Mutating an antibody against a Bosea DUF6894 protein

Target, a DUF6894 domain-containing protein from unclassified Bosea: MPLYRFAVTDGQHLDRTDAIELSSETVAVKEAHRALAELIADLPNGARAELRISVENETGEAIYQAQLTFRGEAIFAGREKDGETKL

Starting antibody Fv, numbered sequentially along each chain: VH: QVQLVQSGAEVKKPGASVKVSCKAFGYRFRLHDIHWVRQAPGQGLEWVGWISPLVDYANYAQKFQGRVTMTRDTSISTAYMELSRLRSDDTAVYYCARKNSSLNAFDIWGQGTMVTVSS VL: DIQMTQSPSSVSASVGDRVTIACRASESIGTYLNWYQQRPGKAPQLLIYAASSLASGVPSRFSGSGSGTDFTLTINSLQPEDFATYYCQQSYSEPLTFGGGTKLEIK

The two are predicted to dock like this:
Amino acid sequence: MPLYRFAVTDGQHLDRTDAIELSSETVAVKEAHRALAELIADLPNGARAELRISVENETGEAIYQAQLTFRGEAIFAGREKDGETKL
Amino acid sequence: QVQLVQSGAEVKKPGASVKVSCKAFGYRFRLHDIHWVRQAPGQGLEWVGWISPLVDYANYAQKFQGRVTMTRDTSISTAYMELSRLRSDDTAVYYCARKNSSLNAFDIWGQGTMVTVSS
Amino acid sequence: DIQMTQSPSSVSASVGDRVTIACRASESIGTYLNWYQQRPGKAPQLLIYAASSLASGVPSRFSGSGSGTDFTLTINSLQPEDFATYYCQQSYSEPLTFGGGTKLEIK
């Protein structure tokens, strides 16, 4: 019965899902948390990202928002050269 | 270059299943809904359903409920549509299309996959 | 379900002609109406979204108009590459539905 949309931005790109039928707002918030965490898997090594997801109700009003700031860094990845290796 | 590339043509017997793949290139696959649309030979376009790669949720046209399953594998940027208990009137070209939420329209289409169901 | 009715089902025309294609929704869909062009043997391509907005790269000889239930696609000064089938599609509610198509043929 209840319909929700999920809007995601990484500061450069914004997109929304079509309406998704979920049993409750509590379930929609859990899905938003899962989706936000899974977006980390799309990031390259050494990435820095600020990811934001909003849960919207049927009228397009945001009812929940979450943000995740990610910073990754390689330990010893910068095998500096002797002219041969680059990151 | 943004594009969707689909698996090759399939020939199936009635009662079988077919699974069509749709691989995305040039954009962040998880961020855009994928819709499936089919076209029987000489006929118009018919909406089958859609999947959100973001939350792994799919919804289907009532006509296909119980026979279609849409899935995705985000590690290879690929959406799938599987249609079971095939019959001759399922013979069609099956397209995947990216939904652009800003436009509320299908802005990128795969090349289509011909599925032929014959005895 | 929202039914989309296109007319005519086919039209013959010459290069340089102006062609108008109609699309009618069975209930109001506001401006949530898209147009697609499909050349023989090819996938559809987005032509018009939101009833009247041209998609990226679409020539200005194409235009769309309408709201509510009655919509029109107009092609001014037809070119050889415009001979194709055109579909309207409502994006207002699921199930998403398409018009039956209009085949534009060279005369």
């Amino acid at each position: 019965m209840p319909l929700y949309r999920f809007a995601v931005t990484d500061g450069q790109h914004l997109d929304r899902t079509d309406a998704i039928e979920l049993s409750s707002e509590t379930v929609a918030v859990k899905e938003a948390h899962r989706a936000l965490a899974e977006l980390i898997a799309d990031l390259p090594n050494g990435a820095r990202a600020e990811l934001r997801i909003s849960v919207e109700n049927e009228t397009g009003e945001a009812i929940y928002q979450a943000q995740l700031t990610f910073r990754g860094e390689a330990i010893f990845a910068g095998r500096e050269k002797d002219g041969e290796t680059k990151l | 270059q943004v594009q969707l590339v689909q698996s090759g043509a399939e020939v199936k017997k009635p009662g079988a299943s077919v699974k069509v793949s749709c691989k995305a290139f040039g954009y962040r696959f998880r961020l855009h809904d994928i819709h499936w649309v089919r076209q029987a030979p000489g006929q118009g376009l018919e909406w089958v359903g859609w999947i959100s790669p973001l939350v792994d949720y799919a919804n289907y046209a009532q006509k296909f409920q119980g026979r279609v399953t849409m899935t995705r594998d985000t590690s290879i940027s690929t959406a799938y549509m599987e249609l079971s208990r095939l019959r001759s009137d399922d013979t069609a070209v099956y397209y995947c299309a990216r939904k652009n939420s800003s436009l509320n329209a299908f802005d990128i289409w795969g090349q289509g996959t011909m599925v032929t169901v014959s005895s | 379900d929202i039914q989309m009715t296109q007319s005519p089902s086919s039209v013959s025309a010459s290069v340089g002609d102006r062609v108008t294609i109609a699309c009618r929704a069975s209930e109001s869909i506001g401006t949530y109406l898209n147009w697609y062009q499909q050349r023989p043997g090819k996938a559809p391509q987005l032509l018009i979204y939101a009833a009247s907005s041209l998609a990226s790269g679409v020539p200005s000889r194409f235009s769309g108009s309408g709201s509510g239930t009655d919509f029109t696609l107009t092609i001014n000064s037809l070119q050889p590459e415009d001979f194709a089938t055109y579909y309207c599609q409502q994006s207002y509610s699921e199930p998403l539905t398409f018009g039956g198509g209009t085949k534009l043929e060279i005369k």

All structures and binding changes here are computed by a model, not measured.

1. Heavy-chain Asp33 touches target Thr17 and hydrogen-bonds to the Asp18 backbone, while heavy-chain Trp50 rests on target Asp18 and Ile20. Does mutating Asp33 to Arg and Trp50 to Leu weaken or strengthen the grip? Result: The predicted grip is much weaker. No reliable binding pose emerges. Arginine might seem to suit the acidic Asp18, but its length or the lost tryptophan surface may outweigh that attraction.

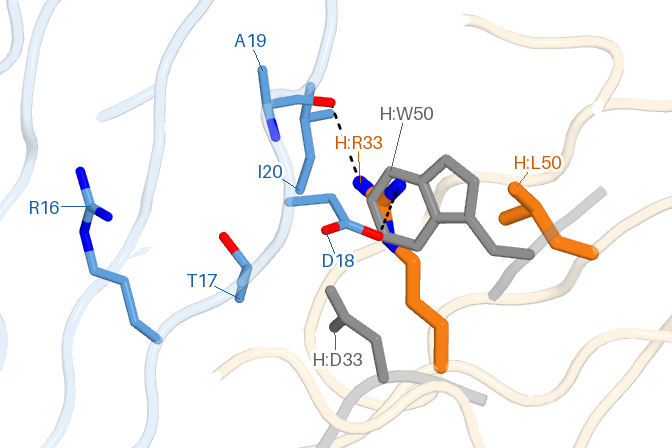
Heavy-chain Asp33 to Arg and Trp50 to Leu, with old side chains gray, new ones orange and target Arg16 through Ile20 blue. Here and below, any dashes link polar atoms that lie close in one sampled model; the discussion ignores those that don't recur across predictions.

2. Heavy-chain Leu54 nestles among target Val8, Thr17, Ala35 and Leu39. After Leu54 to Ala, does the antibody attach better? Result: No, it is predicted to attach far less well. The model cannot place it with confidence. Alanine is probably too short to fill this largely hydrophobic space between strand and helix.

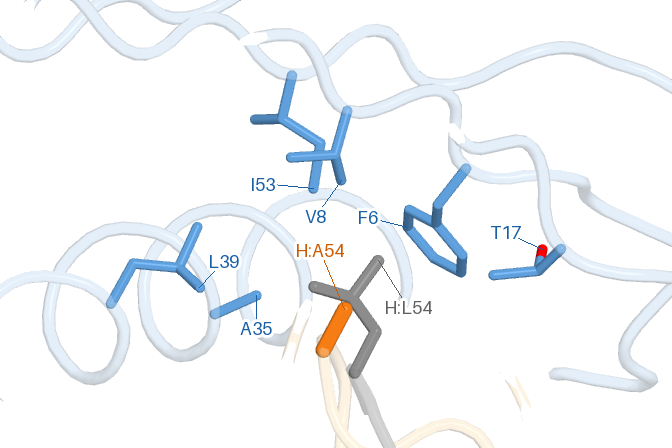
Heavy-chain Leu54 to Ala, with target Val8, Thr17, Ala35 and Leu39.

3. Heavy-chain Tyr57 lies against target Ile20 and hydrogen-bonds to the Glu21 backbone, on the loop that heavy-chain Asp33 also holds. Does Asp33 to Thr with Tyr57 to Val strengthen or weaken the complex? Result: It weakens the modelled complex. The pose is uncertain, and either mutation could cost a hydrogen bond to that loop.

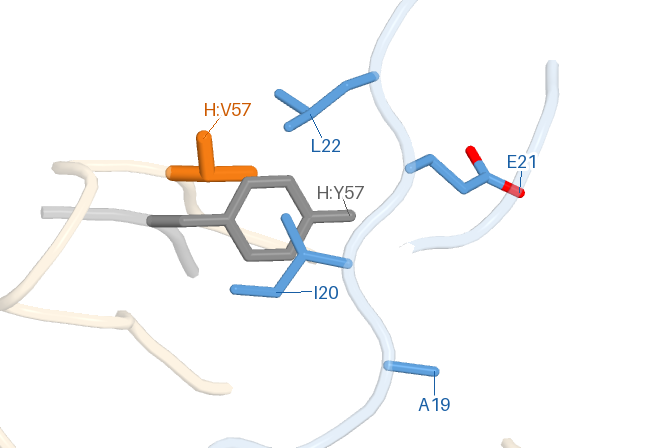
Heavy-chain Tyr57 to Val, beside target Ala19 through Leu22.

4. Heavy-chain Arg30 forms salt bridges with target Glu38 and Asp42, bonds to the Glu38 backbone and touches Leu39. Does Arg30 to Tyr loosen or tighten the grip? Result: It greatly loosens the predicted grip. No dependable pose is found, perhaps because a rigid aromatic ring fits this acidic helix end less readily than a flexible polar side chain.

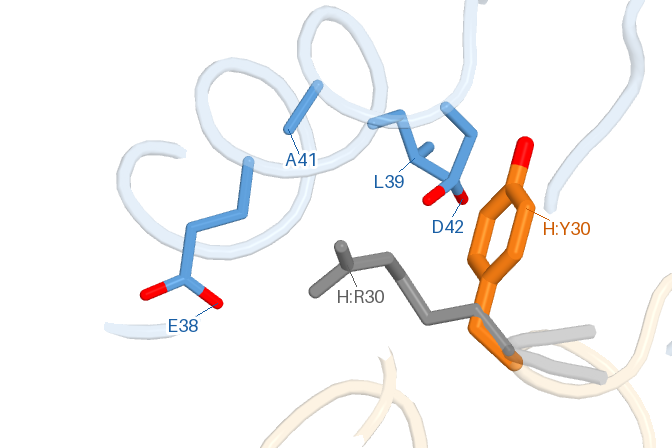
Heavy-chain Arg30 to Tyr, overlaid on the earlier pose near target Glu38, Leu39 and Asp42.

5. Light-chain Tyr32, in CDR-L1, has no lasting contact with the target. After Tyr32 to Ser, does the antibody attach better? Result: No, predicted attachment is about as before. Serine makes no consistent contact either, which probably explains the indifference. The mutation is not kept.

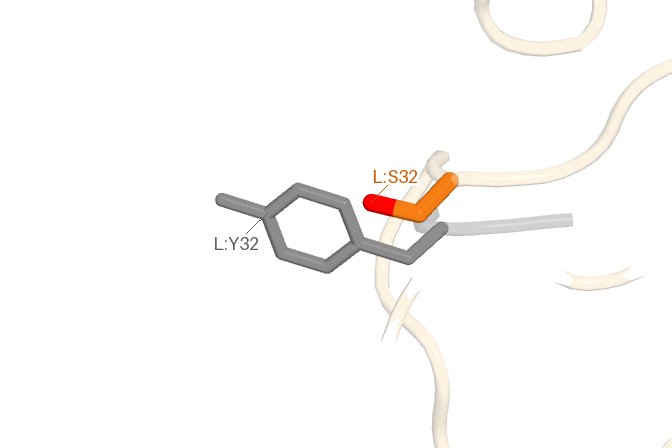
Light-chain Tyr32 to Ser, with no target residue near enough to draw.

6. Heavy-chain Leu54 meets the patch around target Val8 and Leu39, and heavy-chain Tyr57 holds target Ile20 and Glu21. Does Leu54 to Tyr with Tyr57 to Asn strengthen or weaken the complex? Result: The computed complex is far weaker. Its geometry is unresolved. Tyrosine may crowd the patch and asparagine may cover Ile20 poorly, but their effects cannot be separated.

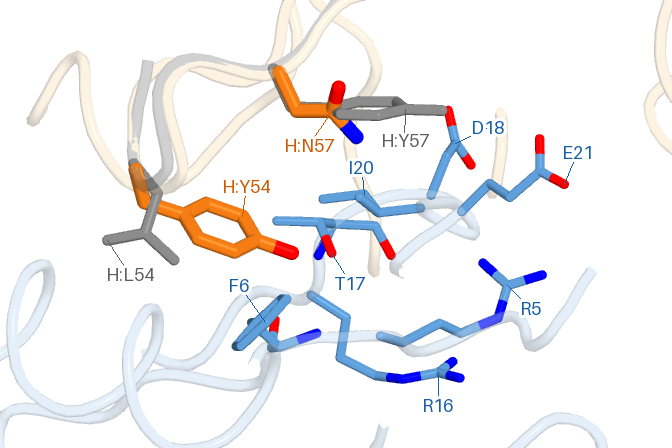
Heavy-chain Leu54 to Tyr and Tyr57 to Asn, overlaid on the earlier pose near target Phe6, Thr17, Ile20 and Glu21.

7. Heavy-chain Ser52, in CDR-H2, only grazes target Thr17 and Ile20. Does Ser52 to Ile weaken or strengthen the grip? Result: It sharply weakens the predicted grip. The antibody has no convincing placement. Light contact need not mean spare room, and branched isoleucine may push the target loop away.

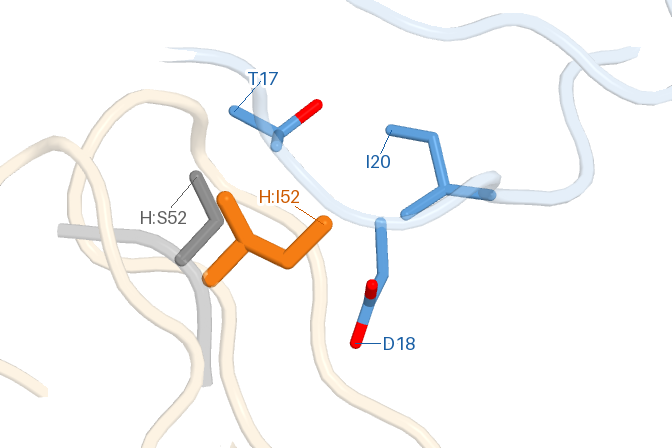
Heavy-chain Ser52 to Ile, with target Thr17, Asp18 and Ile20.

8. Heavy-chain Arg28, in CDR-H1, forms a salt bridge with target Asp10. After Arg28 to Tyr, does the antibody attach better? Result: No, it is expected to attach much less well. There is no trustworthy pose to inspect, but losing a positive charge beside an acidic surface is a plausible cause.

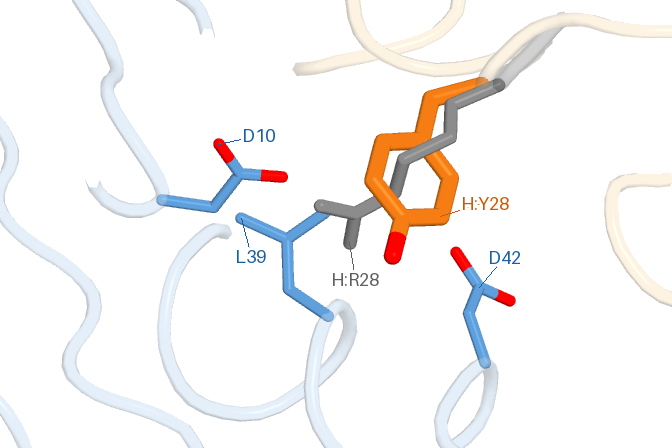
Heavy-chain Arg28 to Tyr, with target Asp10, Leu39 and Asp42.

9. Heavy-chain Leu54 contacts target Val8, Thr17, Ala35 and Leu39. Does Leu54 to Trp strengthen or weaken the complex? Result: It greatly weakens the predicted complex. No clear arrangement emerges. Together with the alanine and tyrosine variants, this suggests a site sized for leucine, where extra hydrophobic bulk does not fit.

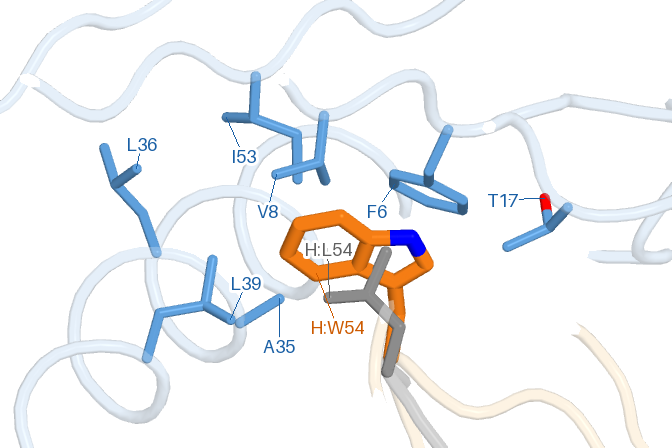
Heavy-chain Leu54 to Trp, overlaid on the earlier pose among target Phe6, Val8, Ala35 and Leu39.

10. Heavy-chain Val55, in CDR-H2, leans on target Phe6. Does Val55 to Ile weaken or strengthen the grip? Result: It strengthens the predicted grip. Isoleucine keeps target Phe6, reaches Ile20 and Glu31, and makes a backbone hydrogen bond to Arg34. One extra carbon probably fills spare space while preserving the branched shape. This variant becomes the best design so far.

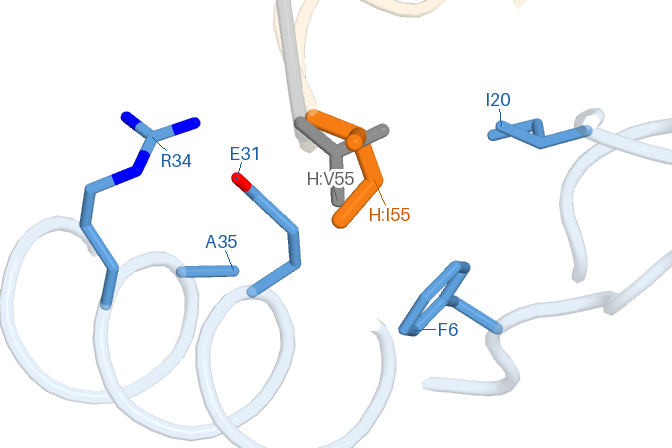
Heavy-chain Val55 to Ile, with target Phe6, Ile20, Glu31 and Arg34.

11. Heavy-chain Ser101, in CDR-H3, hydrogen-bonds to target Asp15 and the Arg16 backbone, while heavy-chain Asp33 holds target Thr17 and Asp18. After Asp33 to His and Ser101 to Tyr, does the antibody attach better? Result: No, modelled attachment is far poorer. The pose is in doubt. Either ring could disrupt the close hydrogen bonding that small polar residues allow.

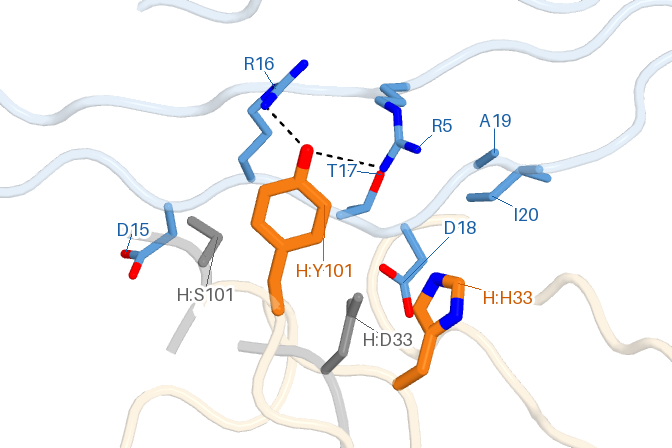
Heavy-chain Ser101 to Tyr and Asp33 to His, along target Asp15 through Ile20.

12. Heavy-chain Trp50 covers target Asp18 and Ile20, and heavy-chain Lys99 forms a salt bridge with that aspartate. Does Trp50 to Thr with Lys99 to Asn strengthen or weaken the complex? Result: The predicted complex is much weaker. The model settles on no firm pose. Both variants lacking Trp50 fare badly, suggesting its broad ring matters, though neither changes it alone.

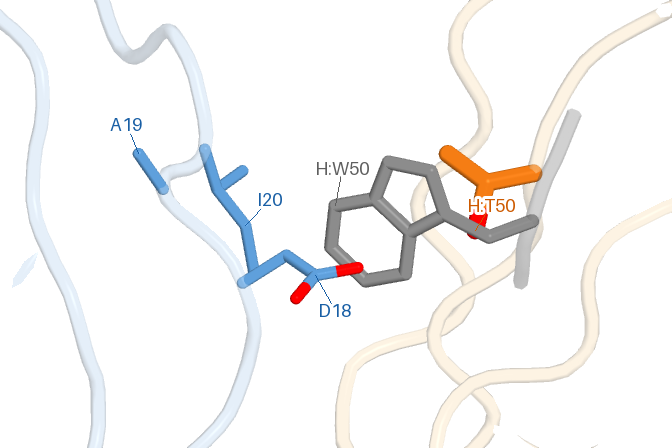
Heavy-chain Trp50 to Thr, with target Asp18, Ala19 and Ile20.

13. Heavy-chain Tyr57 touches target Ile20 and bonds to the Glu21 backbone. Does Tyr57 to Val, by itself, loosen or tighten the grip? Result: It loosens the computed grip. Valine retains Ile20 but cannot make the hydrogen bond. Farther away, heavy-chain Leu31 gains contact with target Asp15 and Leu39, while heavy-chain His32 loses its packing against Asp15 and Ser101 its hydrogen bonds to it. The tyrosine may therefore help align the wider interface.

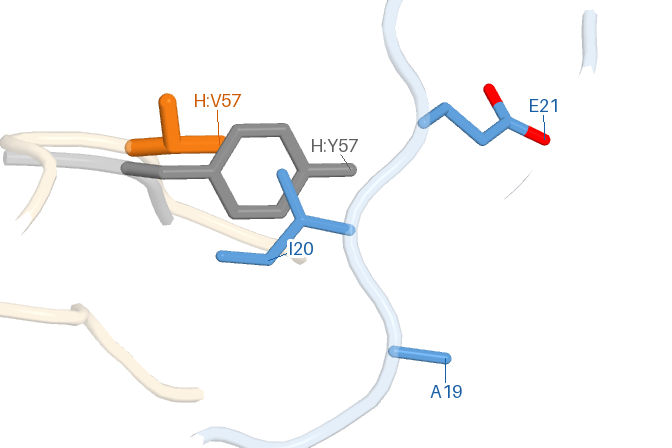
Heavy-chain Tyr57 to Val, with target Ala19, Ile20 and Glu21.

14. Heavy-chain Leu31, in CDR-H1, touches target Val8 in the best design so far. After Leu31 to Phe, does the antibody attach better? Result: Yes, it is predicted to attach better. Phenylalanine spreads across target Val8, Thr9, Asp10, His13 and Leu39, its flat ring apparently covering more surface than leucine can. It is carried forward alongside heavy-chain Ile55.

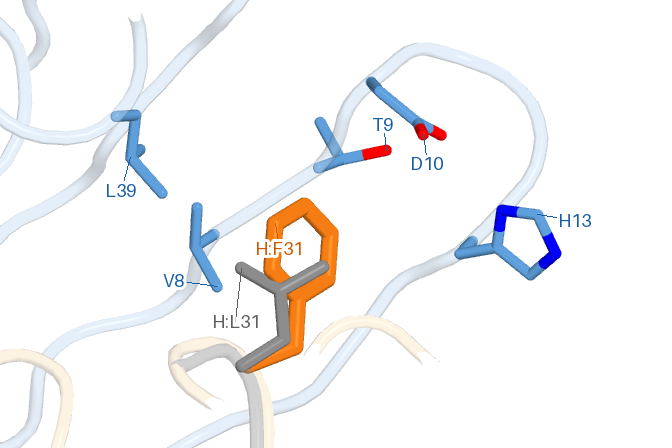
Heavy-chain Leu31 to Phe, with target Val8, Thr9, Asp10, His13 and Leu39.

15. Heavy-chain Asp33 touches target Thr17 and bonds to the Asp18 backbone, despite lying near that residue's negative charge. Does Asp33 to Tyr strengthen or weaken the complex? Result: It severely weakens the modelled complex. No credible pose remains. A compact fit seems to matter more than relieving the repulsion. Every variant replacing Asp33 does worse, although only this one isolates the position.

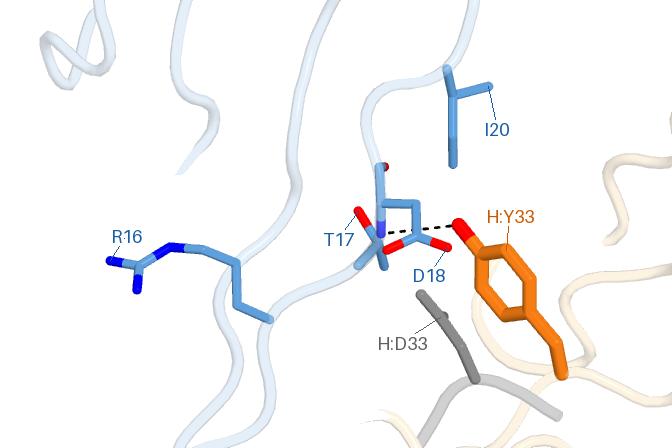
Heavy-chain Asp33 to Tyr, with target Arg16, Thr17, Asp18 and Ile20.

16. Heavy-chain Ile55 now sits against target Phe6 and Ile20. Does Ile55 to Gln weaken or strengthen the grip? Result: The expected grip is far weaker. The new contacts cannot be reliably assigned. A polar amide is probably a poor partner for two hydrophobic side chains, consistent with valine and isoleucine both doing better here.

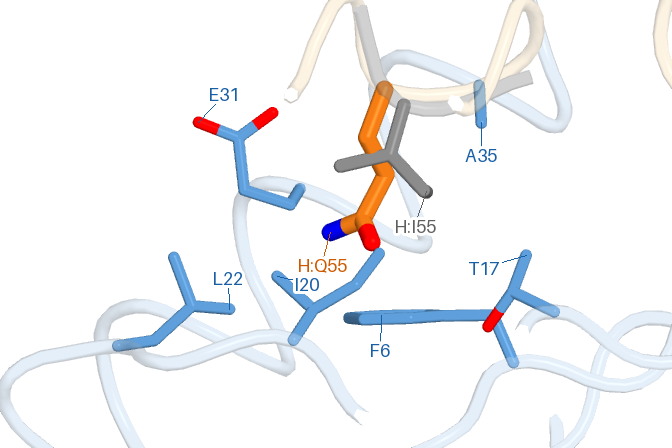
Heavy-chain Ile55 to Gln, overlaid on the earlier pose near target Phe6, Ile20 and Glu31.

17. Heavy-chain Arg30 touches target Glu38 and Leu39, bonds to the Glu38 backbone and pairs with Asp42. Light-chain Glu94, in CDR-L3, lies near the similarly charged target Asp18. After Arg30 to Gln and Glu94 to Arg, does the antibody attach better? Result: Yes, predicted attachment improves, and both mutations are kept. Gln30 retains only the Leu39 contact, while Arg94 forms a salt bridge with target Asp18 and bonds to the Ala19 backbone. Heavy-chain Lys99 loses its bridge to Asp18, and heavy-chain Asp33 no longer sits close to that charge. Heavy-chain Arg28 gains a hydrogen bond to the target Leu39 backbone, and heavy-chain Arg72 a salt bridge with target Glu38. Turning repulsion into attraction may explain the gain, but neither mutation is tested alone.

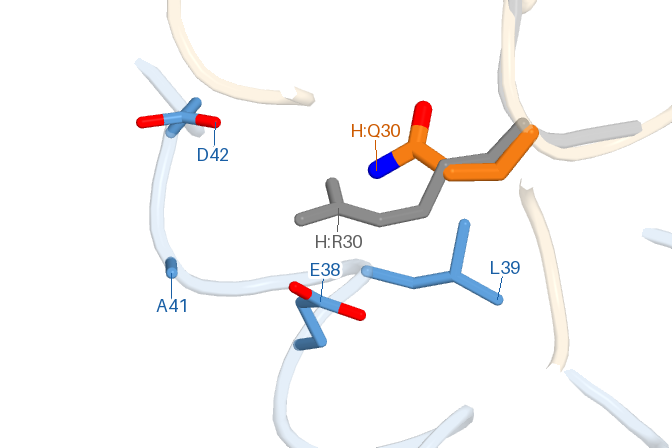
Heavy-chain Arg30 to Gln, with target Glu38, Leu39, Ala41 and Asp42.

The best design overall combines heavy-chain Arg30 to Gln, Leu31 to Phe and Val55 to Ile with light-chain Glu94 to Arg. Its interface is confidently modelled, and it is predicted to bind far better than the starting antibody.

Final sequence: VH: QVQLVQSGAEVKKPGASVKVSCKAFGYRFQFHDIHWVRQAPGQGLEWVGWISPLIDYANYAQKFQGRVTMTRDTSISTAYMELSRLRSDDTAVYYCARKNSSLNAFDIWGQGTMVTVSS VL: DIQMTQSPSSVSASVGDRVTIACRASESIGTYLNWYQQRPGKAPQLLIYAASSLASGVPSRFSGSGSGTDFTLTINSLQPEDFATYYCQQSYSRPLTFGGGTKLEIK

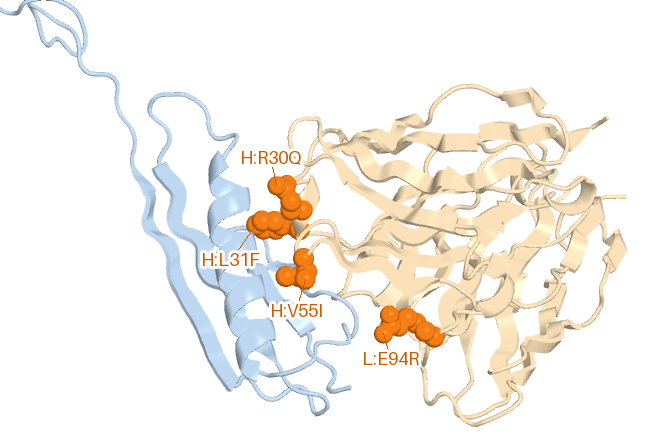
The whole final complex, with the target pale blue, the antibody pale orange and the mutated side chains as orange spheres.

The predictions favor closely fitted hydrophobic side chains over target Phe6, Val8, Ile20, Ala35 and Leu39: an aromatic ring at heavy-chain 31, leucine at 54 and isoleucine at 55. Along target Asp15 through Glu21, they favor keeping the small hydrogen-bonding heavy-chain Asp33 and Ser101 and the aromatic Trp50 and Tyr57, though the evidence for Ser101 and Trp50 comes from paired mutations. Arginine appears to suit this acidic target at heavy-chain 28 and, in combination with heavy-chain Gln30, at light-chain 94. On the heavy chain, the predictions argue against shrinking or enlarging Leu54, adding bulk at 52, making 55 polar, or placing tyrosine at 28, 30 or 33.